Biochemist: A tryptophan on a strand, among several other aromatic residues, marks the site on our target, an Activator of Hsp90 ATPase homologue 1/2-like C-terminal domain-containing protein from Actinomycetes.

The target is: MKIDDQLNAVTRRVASSTASHSVILEQTFTTTLGELWAACTDPALLVRWFEPVEGELRQGGRYRLSDSSTEGTITQCEPPTSLRITWEYEGDISEVVVKMRDSGGQVTLVLEHLMADSEHWRVFGPGAAGAGWDESFFALALFLAGDPQSTPEEMAQVNATPEGKQFLLDTTAAWATAHIASGADPRAAEEASQRTRTAYGAQT

The starting minibinder, 73 residues long, is: MKELTIEEAIQVHAKDGGELMEKMKKGEITFEEASKKLKEILIEKNASEETVKIMSKAFIEFYFPNIHSIKKN

This is the structural model for those sequences.
Amino acid sequence: MKIDDQLNAVTRRVASSTASHSVILEQTFTTTLGELWAACTDPALLVRWFEPVEGELRQGGRYRLSDSSTEGTITQCEPPTSLRITWEYEGDISEVVVKMRDSGGQVTLVLEHLMADSEHWRVFGPGAAGAGWDESFFALALFLAGDPQSTPEEMAQVNATPEGKQFLLDTTAAWATAHIASGADPRAAEEASQRTRTAYGAQT
Amino acid sequence: MKELTIEEAIQVHAKDGGELMEKMKKGEITFEEASKKLKEILIEKNASEETVKIMSKAFIEFYFPNIHSIKKN
Repeated sequence: MKIDDQLNAVTRRVASSTASHSVILEQTFTTTLGELWAACTDPALLVRWFEPVEGELRQGGRYRLSDSSTEGTITQCEPPTSLRITWEYEGDISEVVVKMRDSGGQVTLVLEHLMADSEHWRVFGPGAAGAGWDESFFALALFLAGDPQSTPEEMAQVNATPEGKQFLLDTTAAWATAHIASGADPRAAEEASQRTRTAYGAQT
Repeated sequence: MKELTIEEAIQVHAKDGGELMEKMKKGEITFEEASKKLKEILIEKNASEETVKIMSKAFIEFYFPNIHSIKKN
């Protein structure tokens, strides 16, 4: 899959209330429901395209992502279609909801990352969290296609290319568009997107 | 010493955070070491607790795209 095709394969939405915000990604994959569920929940598969995961991977269990030290509780798990987890790092607590459905011989994945209102959201907007999920969706798409570029080492090489750097900028721009579509003030949304790009830009 | 503004903290993240991410990509430091060092830099520059919290969350969010960039030596 080409990186430009991946940008357009994701539908991005932002949902906001006075108390909370969500970034929402949706993509349809050519795979089976069982294969997609396994790719997203089996530690032996997650380590190949995402992170090493430890813990008790069942409803009520705790998990830990070994590389980032993100951890949480699996609050709901309905194989093979639905997973809800807390997303915890250094006292910051949010939620991730993953849903999968059959879609005409393909499988649609919806990921929602729900977070409390905060100054962090006003400073960086949806692009800070959203761009990271875009990278993960790209790695997942490559993994499901059997592409060796899905591995962390190969993704590092892809991300260092001009096309990979542009993908990061394009996803942050797409998140600003979704932010505005959700009703945010266009100036505030663009300023937040610029701060996110500035934070990333020193990497290039 | 005047309190570090959020705009100044974003520039610290861009420069010093970027240098720490490059070290992570080379395998010279872990994520935990990089995160701790960034917090130390912000505190030394007189960032408030809230600013440190905001920027620490931003660092993990930016690290998330780069987790796939870590090379093993």

How do we judge a variant?

Structural biologist: Against the template, meaning the best design so far. None of these binders has been made or assayed; structures and binding effects alike are computed. Substituted residues are always the binder's, and the partners they touch are the target's.

Biochemist: What happens with G18→S/K57→E/H68→R?

Structural biologist: Binder G18 has no steady contact, K57 forms a salt bridge with target D92, and H68 rests against F50 and P152. Computed binding goes down sharply. R68 pairs with target E135, but E57 puts a negative charge beside D92, and that repulsion probably contributes.

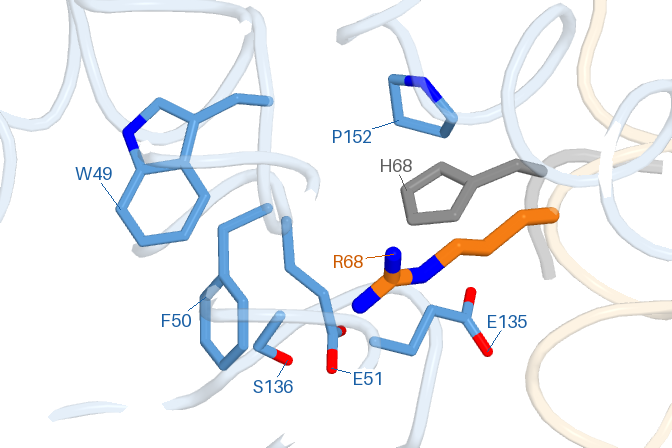
H68→R near target F50, E135 and P152, with the old side chain gray, the new one orange and target residues blue. Each close-up shows one of several predicted models, with close polar atoms joined by dashes; the text follows the consensus of the predictions, so the two can differ.

Biochemist: And A14→L/M55→L/F64→L?

Structural biologist: Binder A14 grazes the target, while M55 meets F124 and F64 meets F50. This is a predicted loss. L14 remains peripheral, L55 has no steady partner and L64 touches S68 instead, so lost packing against the target's rings may be responsible.

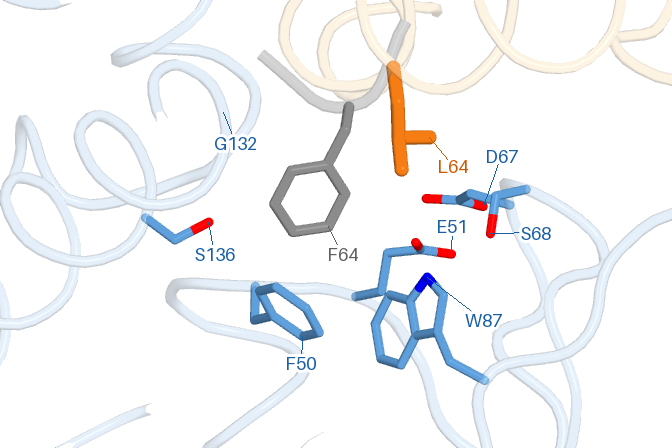
F64→L near target F50, S68 and W87.

Biochemist: What about I10→W/E61→W/F64→T?

Structural biologist: Binder I10 lies against target F124, R195 and T198, E61 hydrogen-bonds to H120, and F64 touches F50. The predicted loss is large. The binder cannot be placed reliably, so contacts offer no explanation.

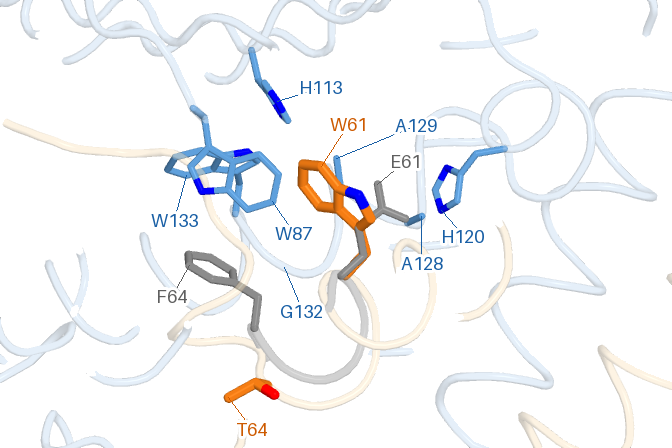
E61→W/F64→T near target W87, H120 and A128.

Biochemist: How does I10→Y/H13→M/H68→Q fare?

Structural biologist: Binder I10 sits against target F124, H13 brushes A199, and H68 meets F50 and P152. Computed binding goes far down. Y10 and M13 both touch F124, and Q68 hydrogen-bonds to D67, but the binder shifts. Packing lost elsewhere, on target Y89 and F124, may outweigh the additions.

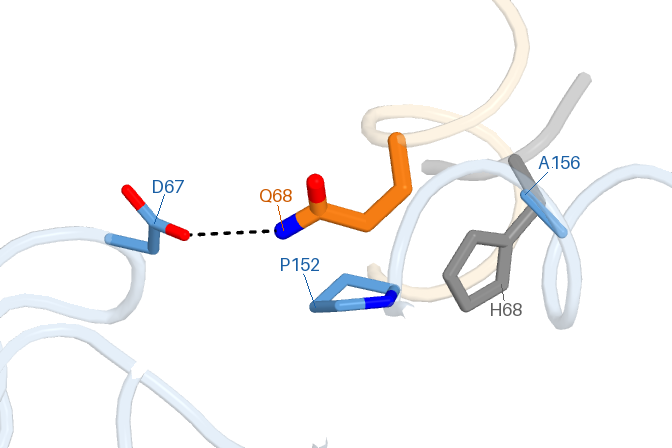
H68→Q near target D67, P152 and A156.

Biochemist: And A14→W/K57→R/E61→Q?

Structural biologist: Binder A14 is at the margin, K57 pairs with target D92, and E61 bonds to H120. The result is a predicted loss. W14 reaches G201 and A202, while R57 and Q61 preserve the salt bridge and hydrogen bond. Removing the charge at 61 could matter, but the contacts leave the cause unclear.

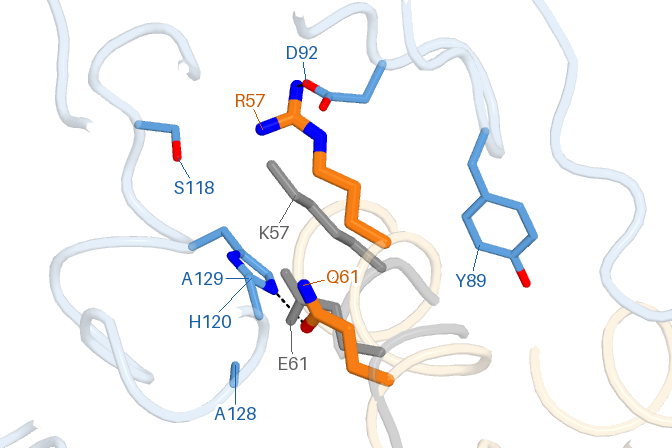
K57→R/E61→Q near target D92, H120 and A128.

Biochemist: What does M21→F/E22→F/F31→M do?

Structural biologist: Of these, only F31 steadily touches the target, at S68 and Y89. Computed binding goes down. Neither new phenylalanine finds a partner and M31 merely skims D67, which suggests the ring at 31 supplies useful packing.

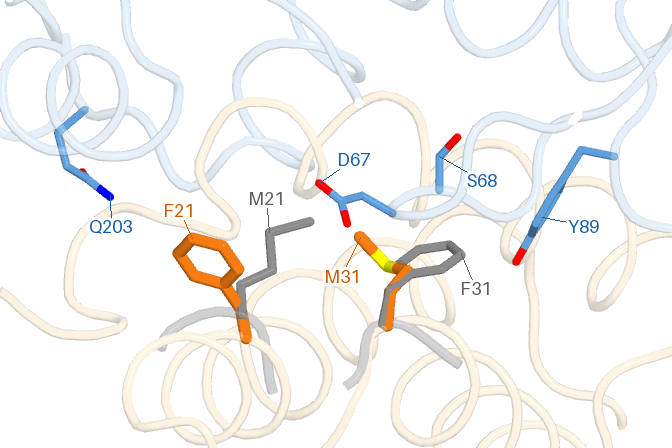
M21→F/F31→M with target D67, S68, Y89 and Q203.

Biochemist: How about K57→Q/E61→L/I67→R?

Structural biologist: Binder K57 and E61 engage target D92 and H120, and I67 leans on D67. It comes out as a predicted loss. R67 reaches F50 and E51, and L61 meets A128 and A129. However, L61 cannot hydrogen-bond to H120 and Q57 trades the salt bridge for a hydrogen bond, both plausible costs.

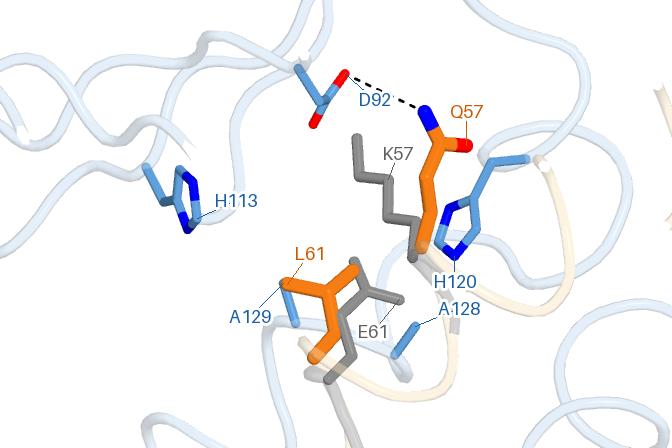
K57→Q/E61→L near target D92, H120 and A129.

Biochemist: And F64→Y/I67→R/H68→R?

Structural biologist: Binder F64 touches target F50, I67 touches D67, and H68 touches F50 and P152. Computed binding goes up, and this becomes the template. Y64 keeps F50, adds W87 and hydrogen-bonds to E51. R67 bonds to the W49 backbone, and R68 forms a salt bridge with D67. Hydrogen-bond donors and positive charge seem to suit this acidic region, though no substitution can take sole credit.

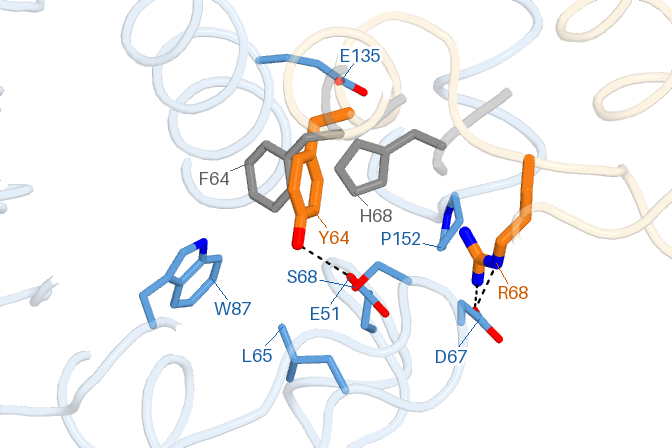
F64→Y/H68→R near target E51, D67 and W87.

Biochemist: From that template, what about I54→H/E61→L/F62→K?

Structural biologist: Binder I54 covers target E119, H120 and F124, E61 bonds to H120, and F62 nestles among A128, T196, A199 and Y200. There is a large predicted loss. The pose moves, H54 leaves F124, L61 lacks the hydrogen bond, and K62 retains only Y200. A charge probably fits poorly in that largely nonpolar spot.

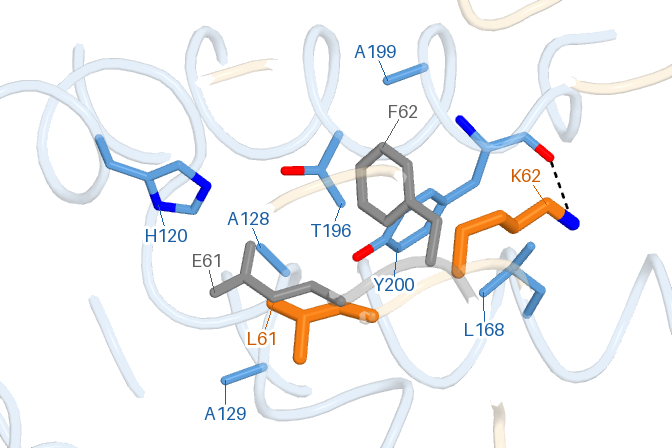
E61→L/F62→K near target H120, A128 and Y200.

Biochemist: What follows from F62→Y/Y64→E/R68→Q?

Structural biologist: Binder F62 sits between target A128 and Y200, Y64 engages F50, E51 and W87, and R68 pairs with D67. Computed binding is essentially unchanged, and the template stays. Y62 keeps Y200, while E64 and Q68 hardly reach the target. The thinner contacts do not explain this tolerance.

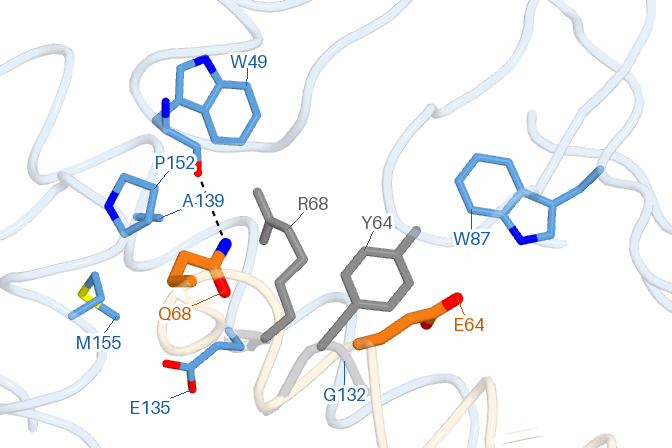
Y64→E/R68→Q near target W87, G132 and P152.

Biochemist: And Q11→E/E61→M/R67→M?

Structural biologist: Binder Q11 grazes target T198, E61 bonds to H120, and R67 bonds to the W49 backbone. Here computed binding goes down. The binder shifts, M61 lies against H120, and M67 turns to D67 and S68. Losing the original hydrogen bonds may be the cost, although binder R68 takes over the one to W49.

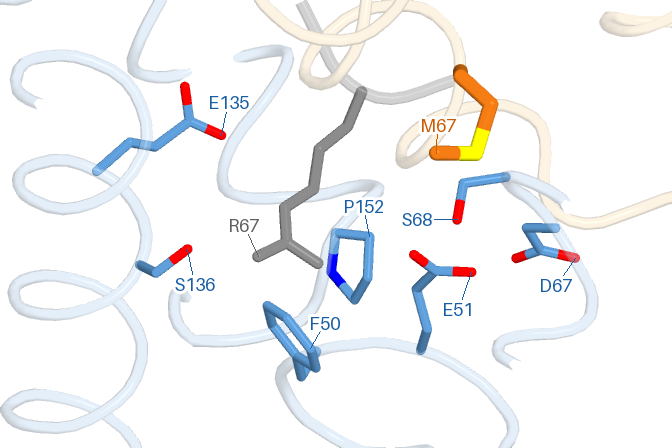
R67→M near target F50, D67 and S68.

Biochemist: How does Q11→Y/E32→D/E61→I compare?

Structural biologist: Binder Q11 skims target T198, while E32 hydrogen-bonds to S69 and E61 to H120. It gives a predicted loss. Y11 has no steady partner and D32 keeps its bond. I61 touches only A128, making the missing H120 bond a likely contributor.

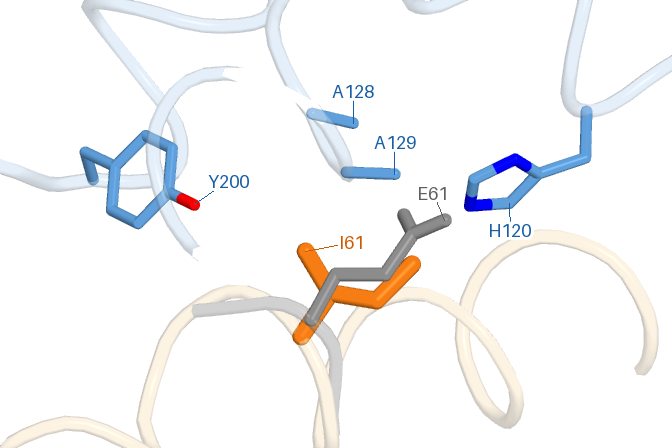
E61→I near target H120, A128 and A129.

Biochemist: What about I54→Y/A58→R/E61→Y?

Structural biologist: Binder I54 and A58 both contact target F124, and E61 bonds to H120. Computed binding goes down steeply. Y54 and R58 touch H120 but leave F124, Y61 has no steady contact, and the pose changes. These larger side chains probably crowd a closely fitting helix face.

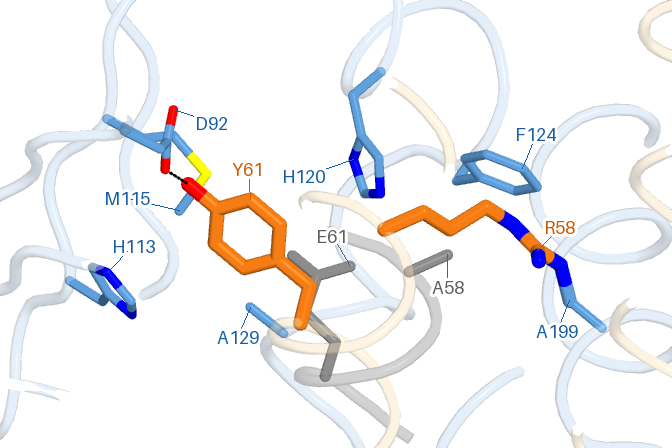
A58→R/E61→Y near target H120, F124 and A129.

Biochemist: And Y64→I/R67→L/R68→E?

Structural biologist: Binder Y64 bonds to target E51, R67 to the W49 backbone, and R68 pairs with D67. A large predicted loss follows. I64 scarcely reaches S68, L67 lies against E51 and D67, and E68 touches P152. Those polar links all vanish, and the more negative helix end likely suits its acidic surroundings poorly.

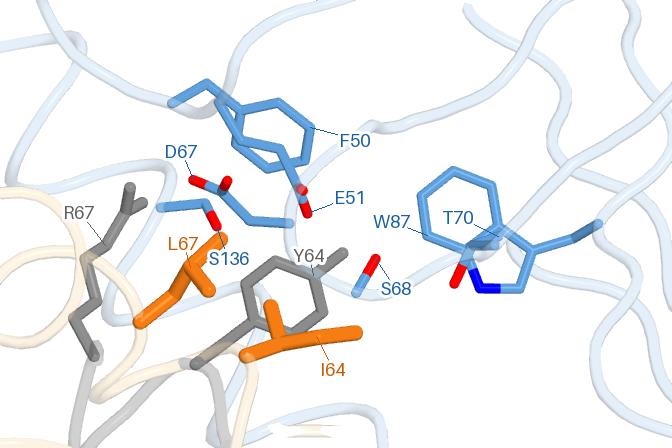
Y64→I/R67→L near target E51, D67 and W87.

Biochemist: What does I54→Y/Y63→R/R67→I give?

Structural biologist: Binder I54 meets target E119, H120 and F124, Y63 meets S68, and R67 bonds to the W49 backbone. Computed binding goes down a long way. R63 still touches S68, but Y54 loses F124, I67 loses the backbone bond, and binder R68 loses its salt bridge. Any of these could contribute.

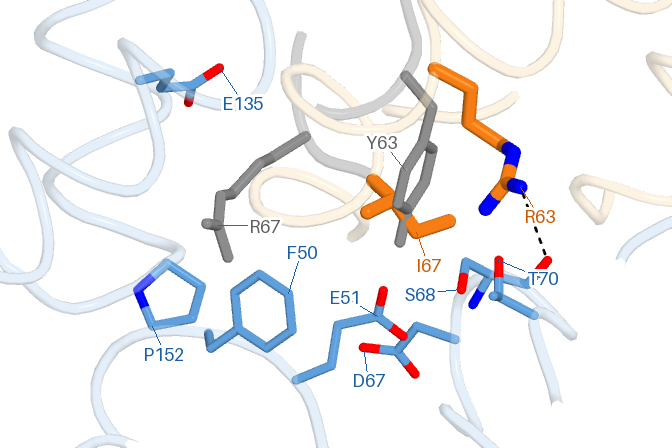
Y63→R/R67→I near target F50, D67 and S68.

Biochemist: How about S56→M/I60→Y/P65→Y?

Structural biologist: Binder S56 brushes target E90, I60 rests on Y89, and P65 touches G132 and Y200, with a backbone bond to N159. This is a predicted gain, and it becomes the template. M56 has no steady contact. Y60 keeps Y89 and hydrogen-bonds to T70 and W87. Y65 settles among A131, G132, E135, F167, L168 and Y200, bonding to the L168 backbone. The tyrosines plausibly help by filling space while anchoring their hydroxyls, though their effects are not separated.

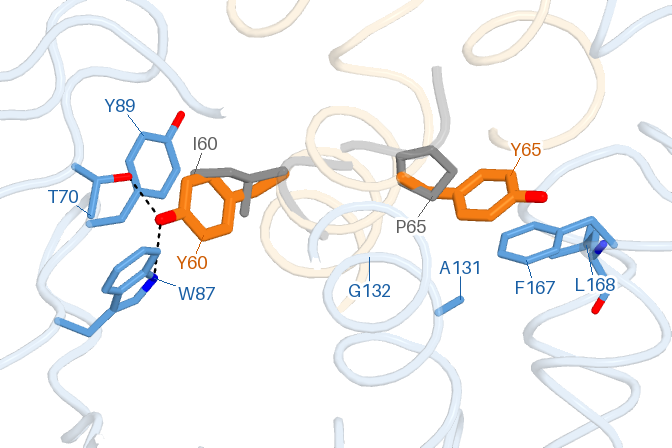
I60→Y/P65→Y near target T70, W87, F167 and L168.

Biochemist: And F31→L/A58→S/Y65→S?

Structural biologist: Binder F31 touches target S68 and Y89, A58 touches F124, and Y65 fills the pocket by F167 and L168. Computed binding goes down. L31 keeps Y89 and S58 keeps F124, but S65 only grazes E135 and Y200, so the emptied pocket is a likely cause.

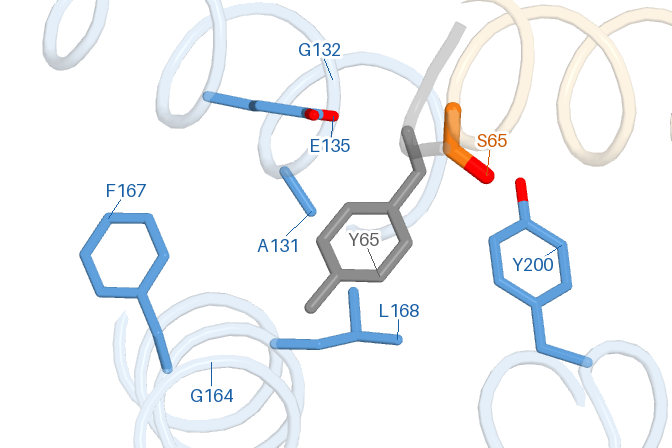
Y65→S near target E135, F167, L168 and Y200.

Biochemist: Which design is best overall?

Structural biologist: The one carrying S56→M/I60→Y/F64→Y/P65→Y/I67→R/H68→R, a large predicted gain over the start, with a confidently modelled interface.

Its sequence is: MKELTIEEAIQVHAKDGGELMEKMKKGEITFEEASKKLKEILIEKNASEETVKIMMKAFYEFYYYNRRSIKKN

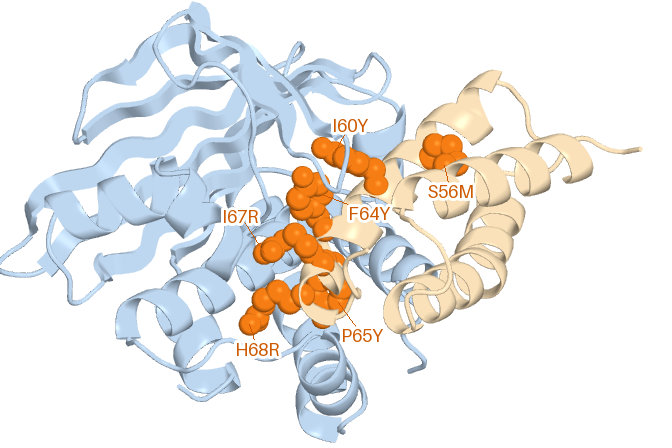
The final complex, with the target pale blue, the binder pale orange and side chains that differ from the start as orange spheres.

Biochemist: So what does this target want from a binder?

Structural biologist: Since the substitutions come in groups, each preference is an inference. The predictions favor an interface carried by the binder's third helix. At one end, nonpolar I54, M55 and small A58 surround target F124, joined by I10 from the first helix. Binder F31 lies against target Y89, and F62 against Y200. In the middle, they favor positive K57 opposite target D92 and E61 bonded to H120; every variant replacing E61 shows a predicted loss.

Farther along, they favor tyrosines that both pack and hydrogen-bond: Y60 by target T70 and W87, and Y65 in the F167 and L168 pocket. Binder R67 supplies donors to the target backbone at W49 and F50. Binder Y64 and R68 suit their acidic neighbors but look less essential, as one variant replaces both with little computed change.

The predictions argue against an acid at binder position 57, nonpolar residues at 61, a charge at 62, extra bulk at 54 and 58, a small residue at 65, and stripping the positive charge from both 67 and 68.